# Designing an antibody against ferrous iron transport protein A

The target is ferrous iron transport protein A from Gemmatimonas, a small component of a bacterial iron uptake system.

Target sequence: MLTATPVLETPRSLIDIHVGERVAVGAVLFDVVRDHCLSIGIQTGVVMRCECCTSRSVRLRRDDGMQIELDRVYAAFVEVQPLH

The binder is an antibody Fv, made of a heavy and a light variable domain.

Starting sequences: VH: EVQLQESGPSLVKPSQTLSLTCSVTGDSITNNVWSWIRKFPGNKLEYMGYILNEEYTEYHPSLKSRISITRDTSKNQHYLQLSSVTTEDTATYYCANVQLGYWGEGTLVTVSA VL: DIVLTQSPATLSVTPGDSVSLSCRASQSVSNYLHWYQQKSHESPRLLIKYASILMSGIPSRFSGSGSGTDFTLSINSVETEDFGMYFCQQLWSEPSTFGGGTKLEIK

Backbone model:
């Protein structure tokens, strides 16, 4: 089991998470978005916590302390699974 | 619940511009990425493109010279324009989100003289 | 463009039969492969995402497998409601593309 939230919880994108939530990156759709996300430290398996959401971007912090700012439009293509 | 509904003319003459509207209810269009898909006679599906925001769209390469996808956040709508249509553009047109969990009902557009 | 080739084009079966539908990609799409069902006069319905994940509300007789270039949708004991068109789609590389479809029809 990849997470504690399998079929009963619908996977969310990065625009659907709440401040303070810790998530693991699942799928990143399309090569343009995947290349961009990789360049800023986001790829499948990365664990992050949501620090802030604005109308334009999502601010995330990886477990290693790296802070990431991602435009909400790209964030919609980044599927995540919540962690506890 | 998010719902999508296509609207626009069902008949367009060759060389004209096909214009369709997707009306979204149940969520703001700024919270998703919206796409257009069409189904030709013979059941072939084509992913036409999507809009990320006003500064970025992606289009199928075969359509890039004549397609435009735009949105109006105040009306909660997004739009398809396809210029210089021919009878080969006859299809059922669907709007959907990029994850394809939400589909409109589809609207048949016939291109005929 | 990544070409998805579905086979067979038509599959004629009796209710109760078990079937497998094939989707083959011209290059690897990892597991970024979705399966849809479309009945006459309806919008496509997502059955399986990411090759093997069954969507909520889809009967357990449906399952998906495969990765890379070869993918299979399986229906264990076909029911009368299952007849219609089945499409695969890849979302690995732009442009997203669909297979040509498999028609599942009553024998």
């Amino acid at each position: 089991m990849l997470t504690a939230t399998p079929v009963l919880e619908t996977p969310r994108s990065l625009i659907d998470i709440h401040v303070g939530e810790r998530v693991a990156v699942g799928a990143v759709l399309f090569d343009v978005v995947r290349d961009h996300c990789l360049s800023i430290g986001i790829q499948t398996g990365v664990v992050m916590r949501c620090e802030c959401c604005t109308s334009r971007s999502v601010r995330l912090r990886r477990d290693d302390g790296m802070q990431i700012e991602l435009d909400r439009v790209y964030a919609a293509f980044v599927e995540v699974q919540p962690l506890h | 619940e998010v719902q999508l509904q296509e609207s626009g003319p069902s008949l367009v003459k060759p060389s004209q511009t096909l214009s369709l509207t997707c009306s979204v209810t149940g969520d703001s269009i700024t919270n998703n990425v919206w796409s257009w898909i069409r189904k030709f006679p013979g059941n072939k599906l084509e992913y036409m493109g999507y809009i990320l925001n006003e500064e970025y769209t992606e289009y199928h390469p075969s359509l890039k010279s004549r397609i435009s996808i735009t949105r109006d956040t105040s009306k909660n709508q997004h739009y398809l324009q396809l210029s210089s249509v021919t009878t080969e553009d006859t299809a059922t047109y669907y709007c959907a989100n990029v994850q394809l969990g939400y589909w409109g009902e589809g609207t048949l557009v016939t291109v005929s003289a | 463009d990544i070409v998805l080739t579905q086979s067979p084009a038509t599959l004629s079966v009796t209710p109760g039969d078990s079937v497998s539908l094939s989707c083959r990609a011209s290059q690897s799409v990892s597991n970024y492969l979705h399966w849809y069902q479309q009945k006459s006069h309806e919008s496509p319905r997502l059955l399986i995402k990411y090759a093997s994940i069954l969507m909520s509300g889809i009967p357990s007789r449906f399952s998906g497998s495969g990765s890379g270039t070869d993918f299979t949708l399986s229906i264990n004991s076909v029911e009368t409601e299952d007849f219609g068109m089945y499409f695969c789609q890849q979302l690995w590389s732009e442009p997203s593309t669909f297979g040509g479809g498999t028609k599942l029809e009553i024998k």

The site centres on the target's loop residues Leu29 and Phe30 and its helical Phe77, with charged Asp31, Arg34 and Glu79 around them. Target residues carry no prefix, while binder residues are marked H: or L: for the heavy or light chain and numbered sequentially along each. All structures and binding effects described here are computed, not measured. Each variant is made from, and compared with, the best design so far, called the working design.

## The surface around Glu79

On the matter of L:Y50W, predicted binding suffers. In CDR-L2, L:Tyr50 rests against Ala27, Leu29 and Glu79 and hydrogen bonds to Glu79. Tryptophan keeps all of this and also reaches Pro11, so the contacts do not explain the loss. The tyrosine stays.

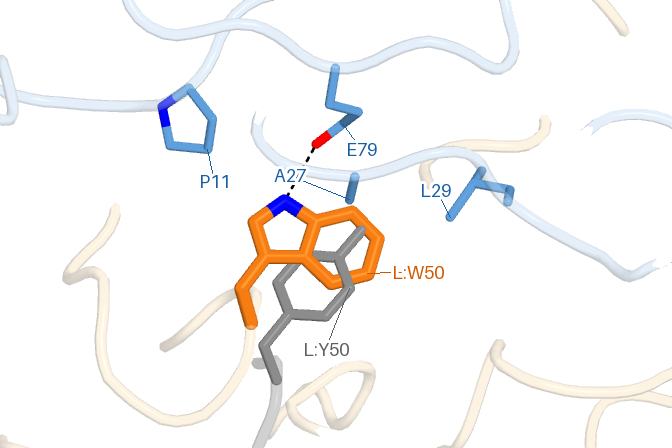
The L:Y50W edit, with the old side chain in gray, the new one in orange, and target residues Pro11, Ala27, Leu29 and Glu79 in blue. The close-ups each come from a single predicted structure, whose polar contacts are dashed; a bond that most other predictions lack is treated as absent in the text.

Following H:Q99R, the antibody is predicted to bind more strongly. In CDR-H3, H:Gln99 hydrogen bonds to the Ala76 backbone. Arginine bonds to the Pro11 backbone, lies against Leu29 and Glu79, and forms a salt bridge with Glu79, while neighbouring H:Leu100 gains contact with Thr10 and Pro11. A long, positive side chain probably suits this mix of hydrophobic and acidic surface. The edit enters the working design.

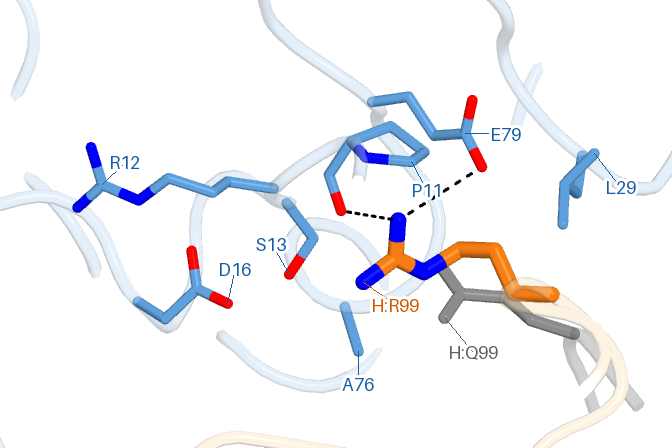
H:Q99R among target residues including Pro11, Asp16, Leu29, Ala76 and Glu79.

## The helical face and the Phe30 loop

If H:L52F + H:T57I + H:L100K + H:G101P is tested, it is expected to come out ahead of the working design. In CDR-H2, H:Phe52 keeps leucine's contacts with Arg72 and Val73 and adds Ile15 and Ala76, whereas H:Ile57 makes no lasting contact. In CDR-H3, H:Lys100 keeps Thr10 but loses Pro11, and H:Pro101 only grazes Thr10. Elsewhere, H:Asn31 gains Ile15 and a hydrogen bond to Arg72, and H:Val98 meets Phe30. The broader ring may help, but no edit is isolated. All four are carried forward.

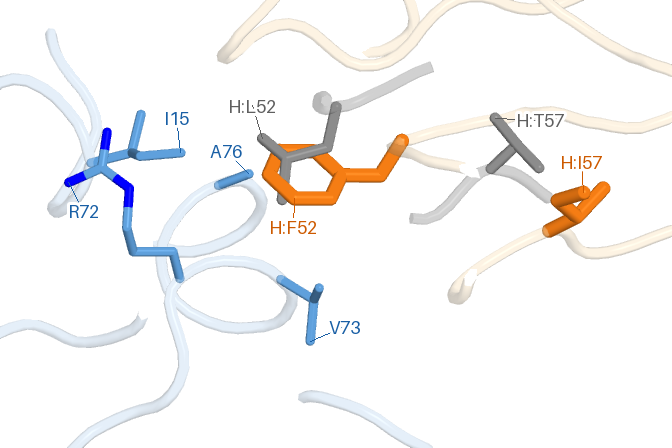
H:L52F + H:T57I, shown with target residues Ile15, Arg72, Val73 and Ala76.

H:N31V + H:Y50W + H:N53Y + L:S96V seems to diminish predicted affinity. In CDR-H1, H:Val31 loses the Arg72 hydrogen bond and most of its contact with Ile15, although H:Tyr53 in CDR-H2 now bonds to Arg72. H:Tyr50 spans Phe30 and Phe77, but tryptophan meets only Phe77. In CDR-L3, L:Val96 touches Phe30 as serine does. Either loss could contribute, and the variant is dropped.

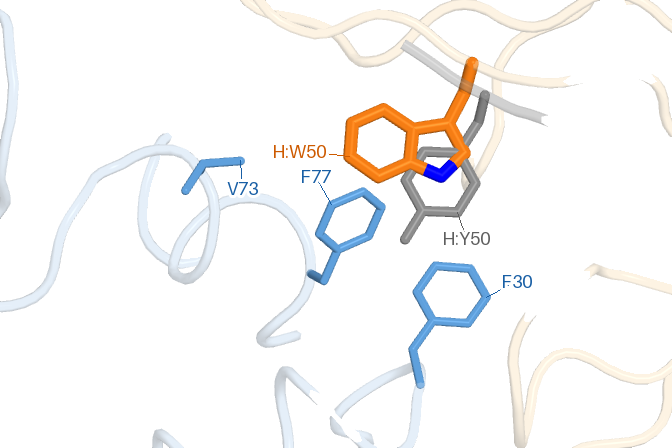
H:Y50W beside target residues Phe30, Val73 and Phe77.

With H:Y56L + L:Y32N + L:W92M + L:S93L, predicted binding suffers greatly. The variant cannot be placed reliably on the target, so only the old contacts can be described. H:Tyr56 in CDR-H2 covers Val73 and Phe77. L:Tyr32 in CDR-L1 lies along Ala27, Val28 and Leu29 and bonds to the Val28 backbone. In CDR-L3, L:Trp92 leans on Arg34 and bonds through its backbone to Asp31 and Arg34, while L:Ser93 bonds to Asp31. Removing so many rings and hydroxyl groups together plausibly undermines the fit, and the original residues stay.

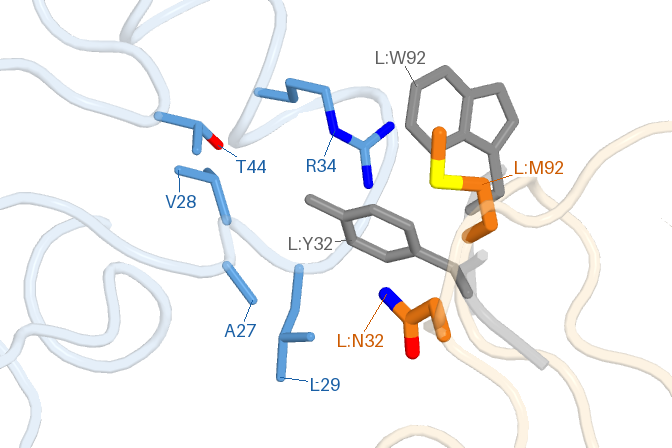
L:Y32N + L:W92M, shown with target residues Ala27, Val28, Leu29, Arg34 and Thr44.

Following H:F52L + H:N53E + H:V98P + L:L91T, the antibody is predicted to bind much more weakly. H:Leu52 gives up Ile15 and Arg72, H:Glu53 merely brushes Arg72, and H:Pro98 leaves Phe30. In CDR-L3, L:Thr91 keeps leucine's packing and backbone hydrogen bond with Phe30 but loses Leu29. H:Arg99 also loses Leu29 and trades its Pro11 bond for one to Ser13. Thinner hydrophobic packing is a likely cause, and nothing is kept.

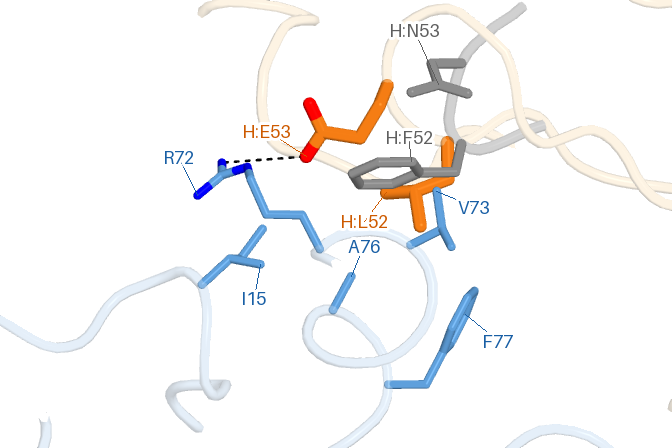
H:F52L + H:N53E, shown with target residues Ile15, Arg72, Val73, Ala76 and Phe77.

If H:N32D + H:F52L + L:S30D + L:S52T is tested, it is expected to fall far behind the working design. H:Leu52 loses Arg72, while the other edited positions, in CDR-H1, CDR-L1 and CDR-L2, have no stable contact before or after. H:Val98 loses Phe30, and H:Arg99 loses the Ser13 contact and Asp16 salt bridge that it makes in the working design. Added negative charge may be unwelcome near an acidic site, but its effect cannot be separated from that of the other edits. The variant is discarded.

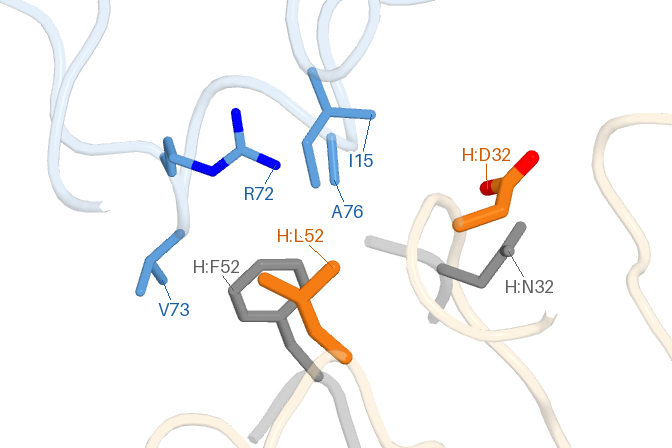
H:F52L + H:N32D, shown with target residues Ile15, Arg72, Val73 and Ala76.

## Charged residues and their hydrophobic neighbours

H:R99N appears to lower modelled affinity. In the working design, H:Arg99 forms salt bridges with Asp16 and Glu79, bonds to the Pro11 and Ala76 backbones, and lies against Ser13 and Leu29. Asparagine retains only the Ala76 bond. H:Lys100 and framework residue L:Lys49 take up salt bridges with Asp16 and Glu79 respectively, yet do not make up the difference. This suggests that arginine's reach and packing matter alongside its charge, and it stays.

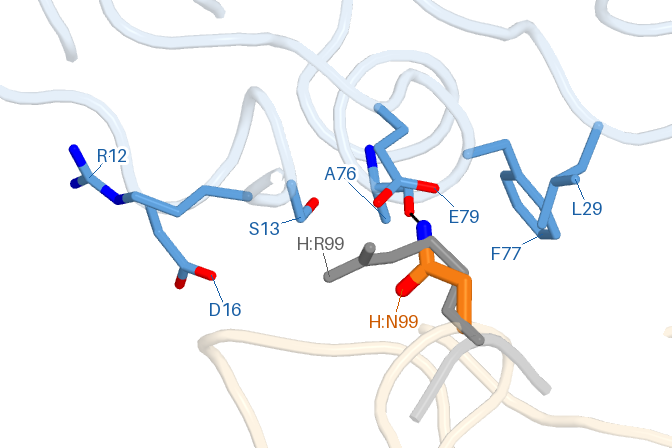
H:R99N among target residues including Ser13, Asp16, Leu29, Ala76 and Glu79.

In the case of H:Y50W + L:Y50F + L:S56G + L:L91R, computed binding worsens. H:Trp50 again misses Phe30. L:Phe50 keeps Ala27 and Leu29 but, lacking a hydroxyl, loses Glu79, and L:Gly56 in CDR-L2 gives up a faint contact with Val7. L:Arg91 preserves leucine's contacts, though it brings a charge close to hydrophobic Leu29 and Phe30. Several causes are plausible, and none of the edits is adopted.

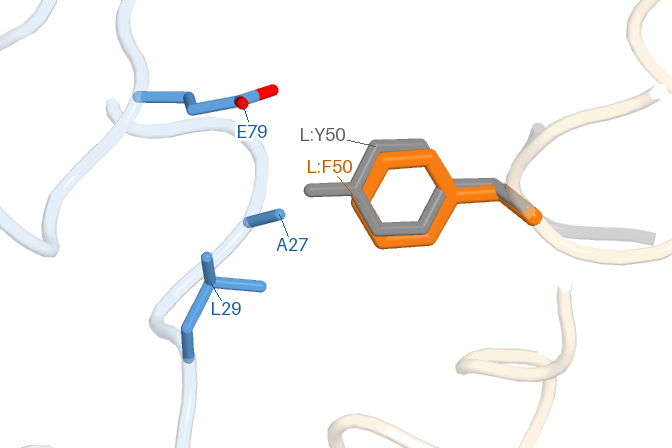
L:Y50F beside target residues Ala27, Leu29 and Glu79.

After H:Y50N + H:E55V + H:Y56M + L:Y50W, the antibody is predicted to bind far more weakly. It shifts on the target, with H:Asn50 losing Phe77 and H:Met56 exchanging Val73 for Phe30. H:Val55 cannot form glutamate's salt bridge with Arg56, and L:Trp50 leaves Ala27, Leu29 and Glu79 for Gln81. H:Asn31 and H:Phe52 both lose Ile15. The replaced residues may together set the antibody's orientation, and the working design keeps them.

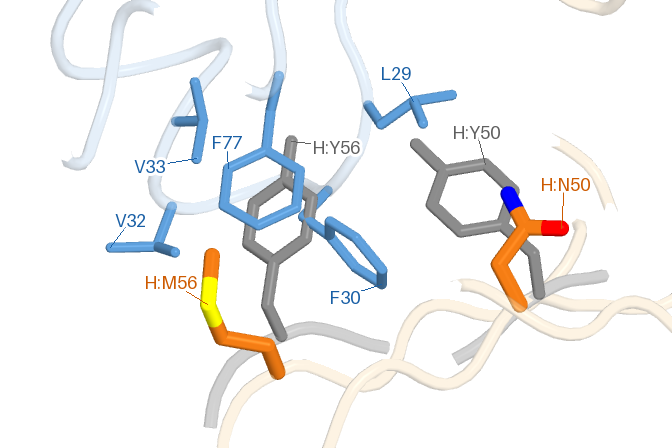
H:Y56M + H:Y50N, with the old binder laid onto the new pose, near target residues Leu29, Phe30, Val32, Val33 and Phe77.

If H:E55D is tested, it is expected to come out about level with the working design. The shorter aspartate in CDR-H2 keeps the negative charge but loses the salt bridge with Arg56. That pairing apparently contributes little, as is common where water competes for charged groups. Glutamate is retained.

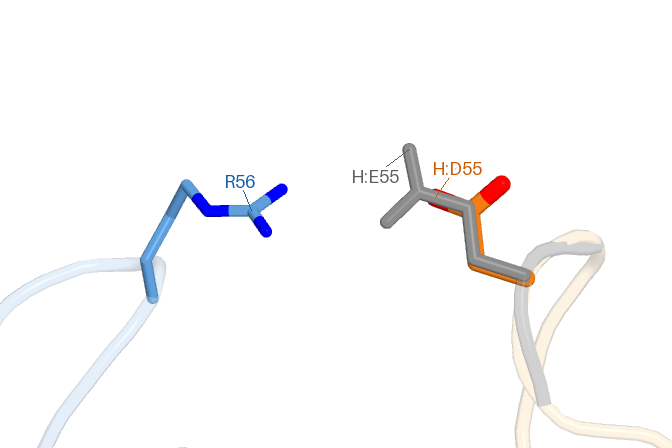
H:E55D, shown with target residue Arg56.

## Packing against Leu29, Phe30 and Phe77

L:L91I seems to reduce predicted affinity sharply. Isoleucine keeps the packing and backbone hydrogen bond with Phe30, but both it and H:Arg99 lose Leu29. A new contact between L:Ile53 and Leu8 does not compensate. Leucine and isoleucine are equal in size, so shape is the likely issue: isoleucine branches at the beta carbon, like the threonine that also missed Leu29, whereas leucine and arginine do not and both reach it. Leucine stays.

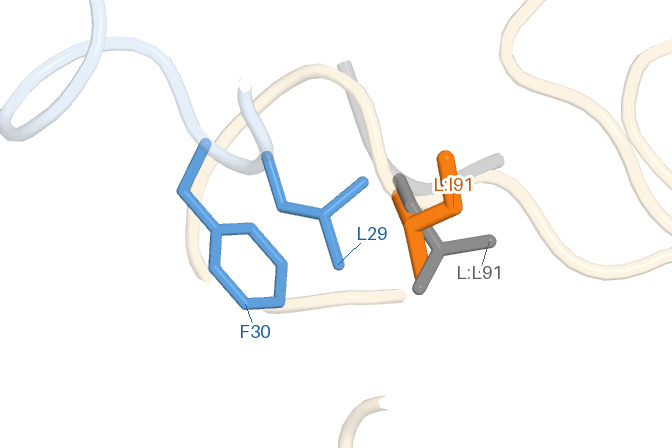
L:L91I beside target residues Leu29 and Phe30.

On the matter of H:N31R + H:V33I + H:F52Y + L:S96E, modelled binding suffers. H:Arg31 loses the Arg72 hydrogen bond and only skims Ile15 and Asp16. In CDR-H1, H:Ile33 adds Ala76 to valine's Phe77 contact, while H:Tyr52 loses Ala76 and bonds to Arg72. L:Glu96 sets a charge against Phe30. H:Arg99 also loses its Glu79 salt bridge and L:Leu91 loses Leu29, so part of the cost may arise at unedited positions. The variant is set aside.

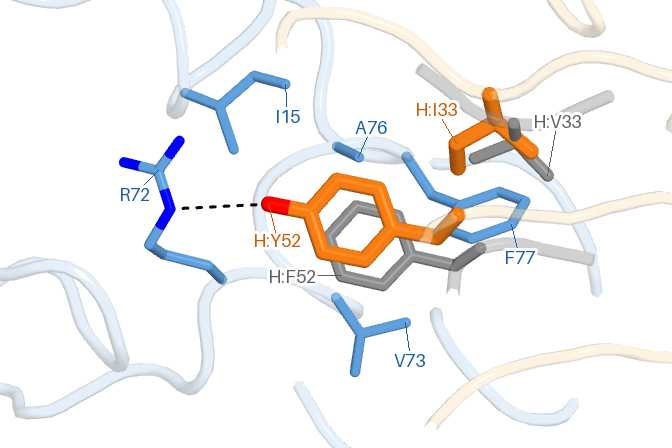
H:F52Y + H:V33I, shown with target residues Ile15, Arg72, Val73, Ala76 and Phe77.

Following H:Y50L, the antibody is predicted to bind about as strongly as before. Leucine touches both Phe30 and Phe77, just as tyrosine does. Spanning the pair may matter more than having a ring, since tryptophan and asparagine each reach only one, although both appear only alongside other edits. The working design keeps tyrosine.

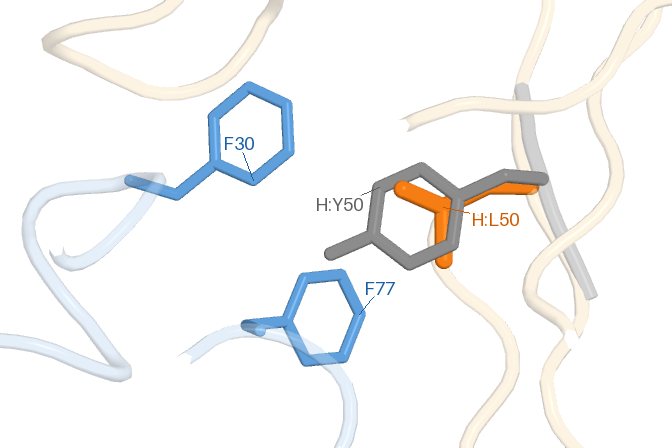
H:Y50L beside target residues Phe30 and Phe77.

If H:V33P is tested, it is expected to roughly match the working design. Proline preserves valine's contact with Phe77. L:Lys49 gains a hydrogen bond to the Glu9 backbone, while H:Arg99 loses Ser13 and L:Ser96 loses Phe30. These changes may be minor or may cancel, and valine stays.

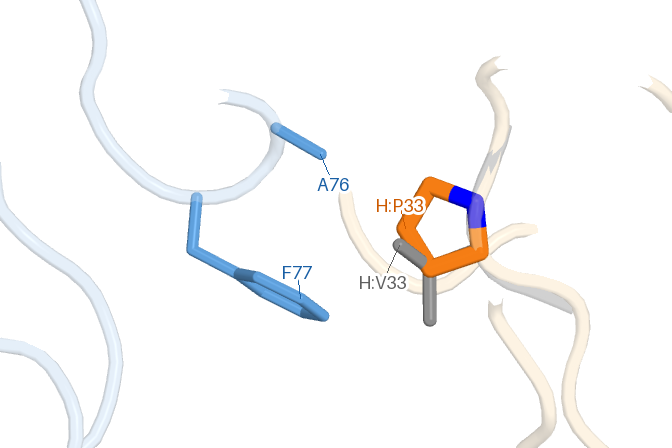
H:V33P beside target residues Ala76 and Phe77.

H:V33A seems to leave predicted affinity essentially intact. Even alanine's methyl group reaches Phe77, suggesting that little bulk is needed here. Again L:Lys49 bonds to the Glu9 backbone and L:Ser96 loses Phe30. The edit is not carried forward.

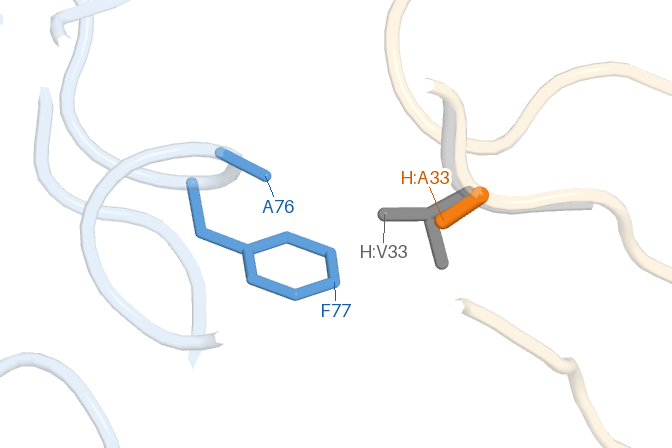
H:V33A beside target residues Ala76 and Phe77.

## The whole interface

The best design carries H:L52F + H:T57I + H:Q99R + H:L100K + H:G101P. It is predicted to bind far better than the starting antibody, and its interface is modelled with confidence.

Final sequences: VH: EVQLQESGPSLVKPSQTLSLTCSVTGDSITNNVWSWIRKFPGNKLEYMGYIFNEEYIEYHPSLKSRISITRDTSKNQHYLQLSSVTTEDTATYYCANVRKPYWGEGTLVTVSA VL: DIVLTQSPATLSVTPGDSVSLSCRASQSVSNYLHWYQQKSHESPRLLIKYASILMSGIPSRFSGSGSGTDFTLSINSVETEDFGMYFCQQLWSEPSTFGGGTKLEIK

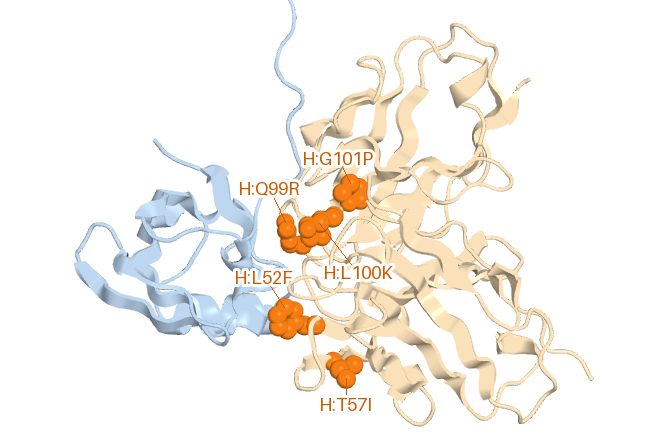
The whole final complex, with the target in pale blue, the binder in pale orange, and side chains that differ from the start as orange spheres.

The predictions most clearly favor two residues, each supported by single edits. H:Arg99 supplies a long, positive side chain that reaches Asp16 and Glu79, and L:Leu91 supplies a hydrophobic shape that covers Leu29 and Phe30. They also prefer L:Tyr50 to tryptophan beside Glu79.

On the weaker evidence of combined edits, they favor H:Phe52 and H:Asn31 against Ile15 and Arg72, aromatic H:Tyr56 over Val73 and Phe77, and the packing and hydrogen bonds of L:Tyr32, L:Trp92 and L:Ser93 along the stretch from Ala27 to Arg34. There is more freedom elsewhere: H:Tyr50 can become leucine, H:Val33 proline or alanine, and H:Glu55 aspartate.

The predictions argue against shortening H:Arg99 to asparagine and against beta-branched replacements for L:Leu91. More tentatively, they discourage removing several interface rings at once or adding negative charge around the site. Overall, they favor a binder that keeps Leu29, Phe30 and Phe77 covered while pairing an arginine with the target's acidic residues.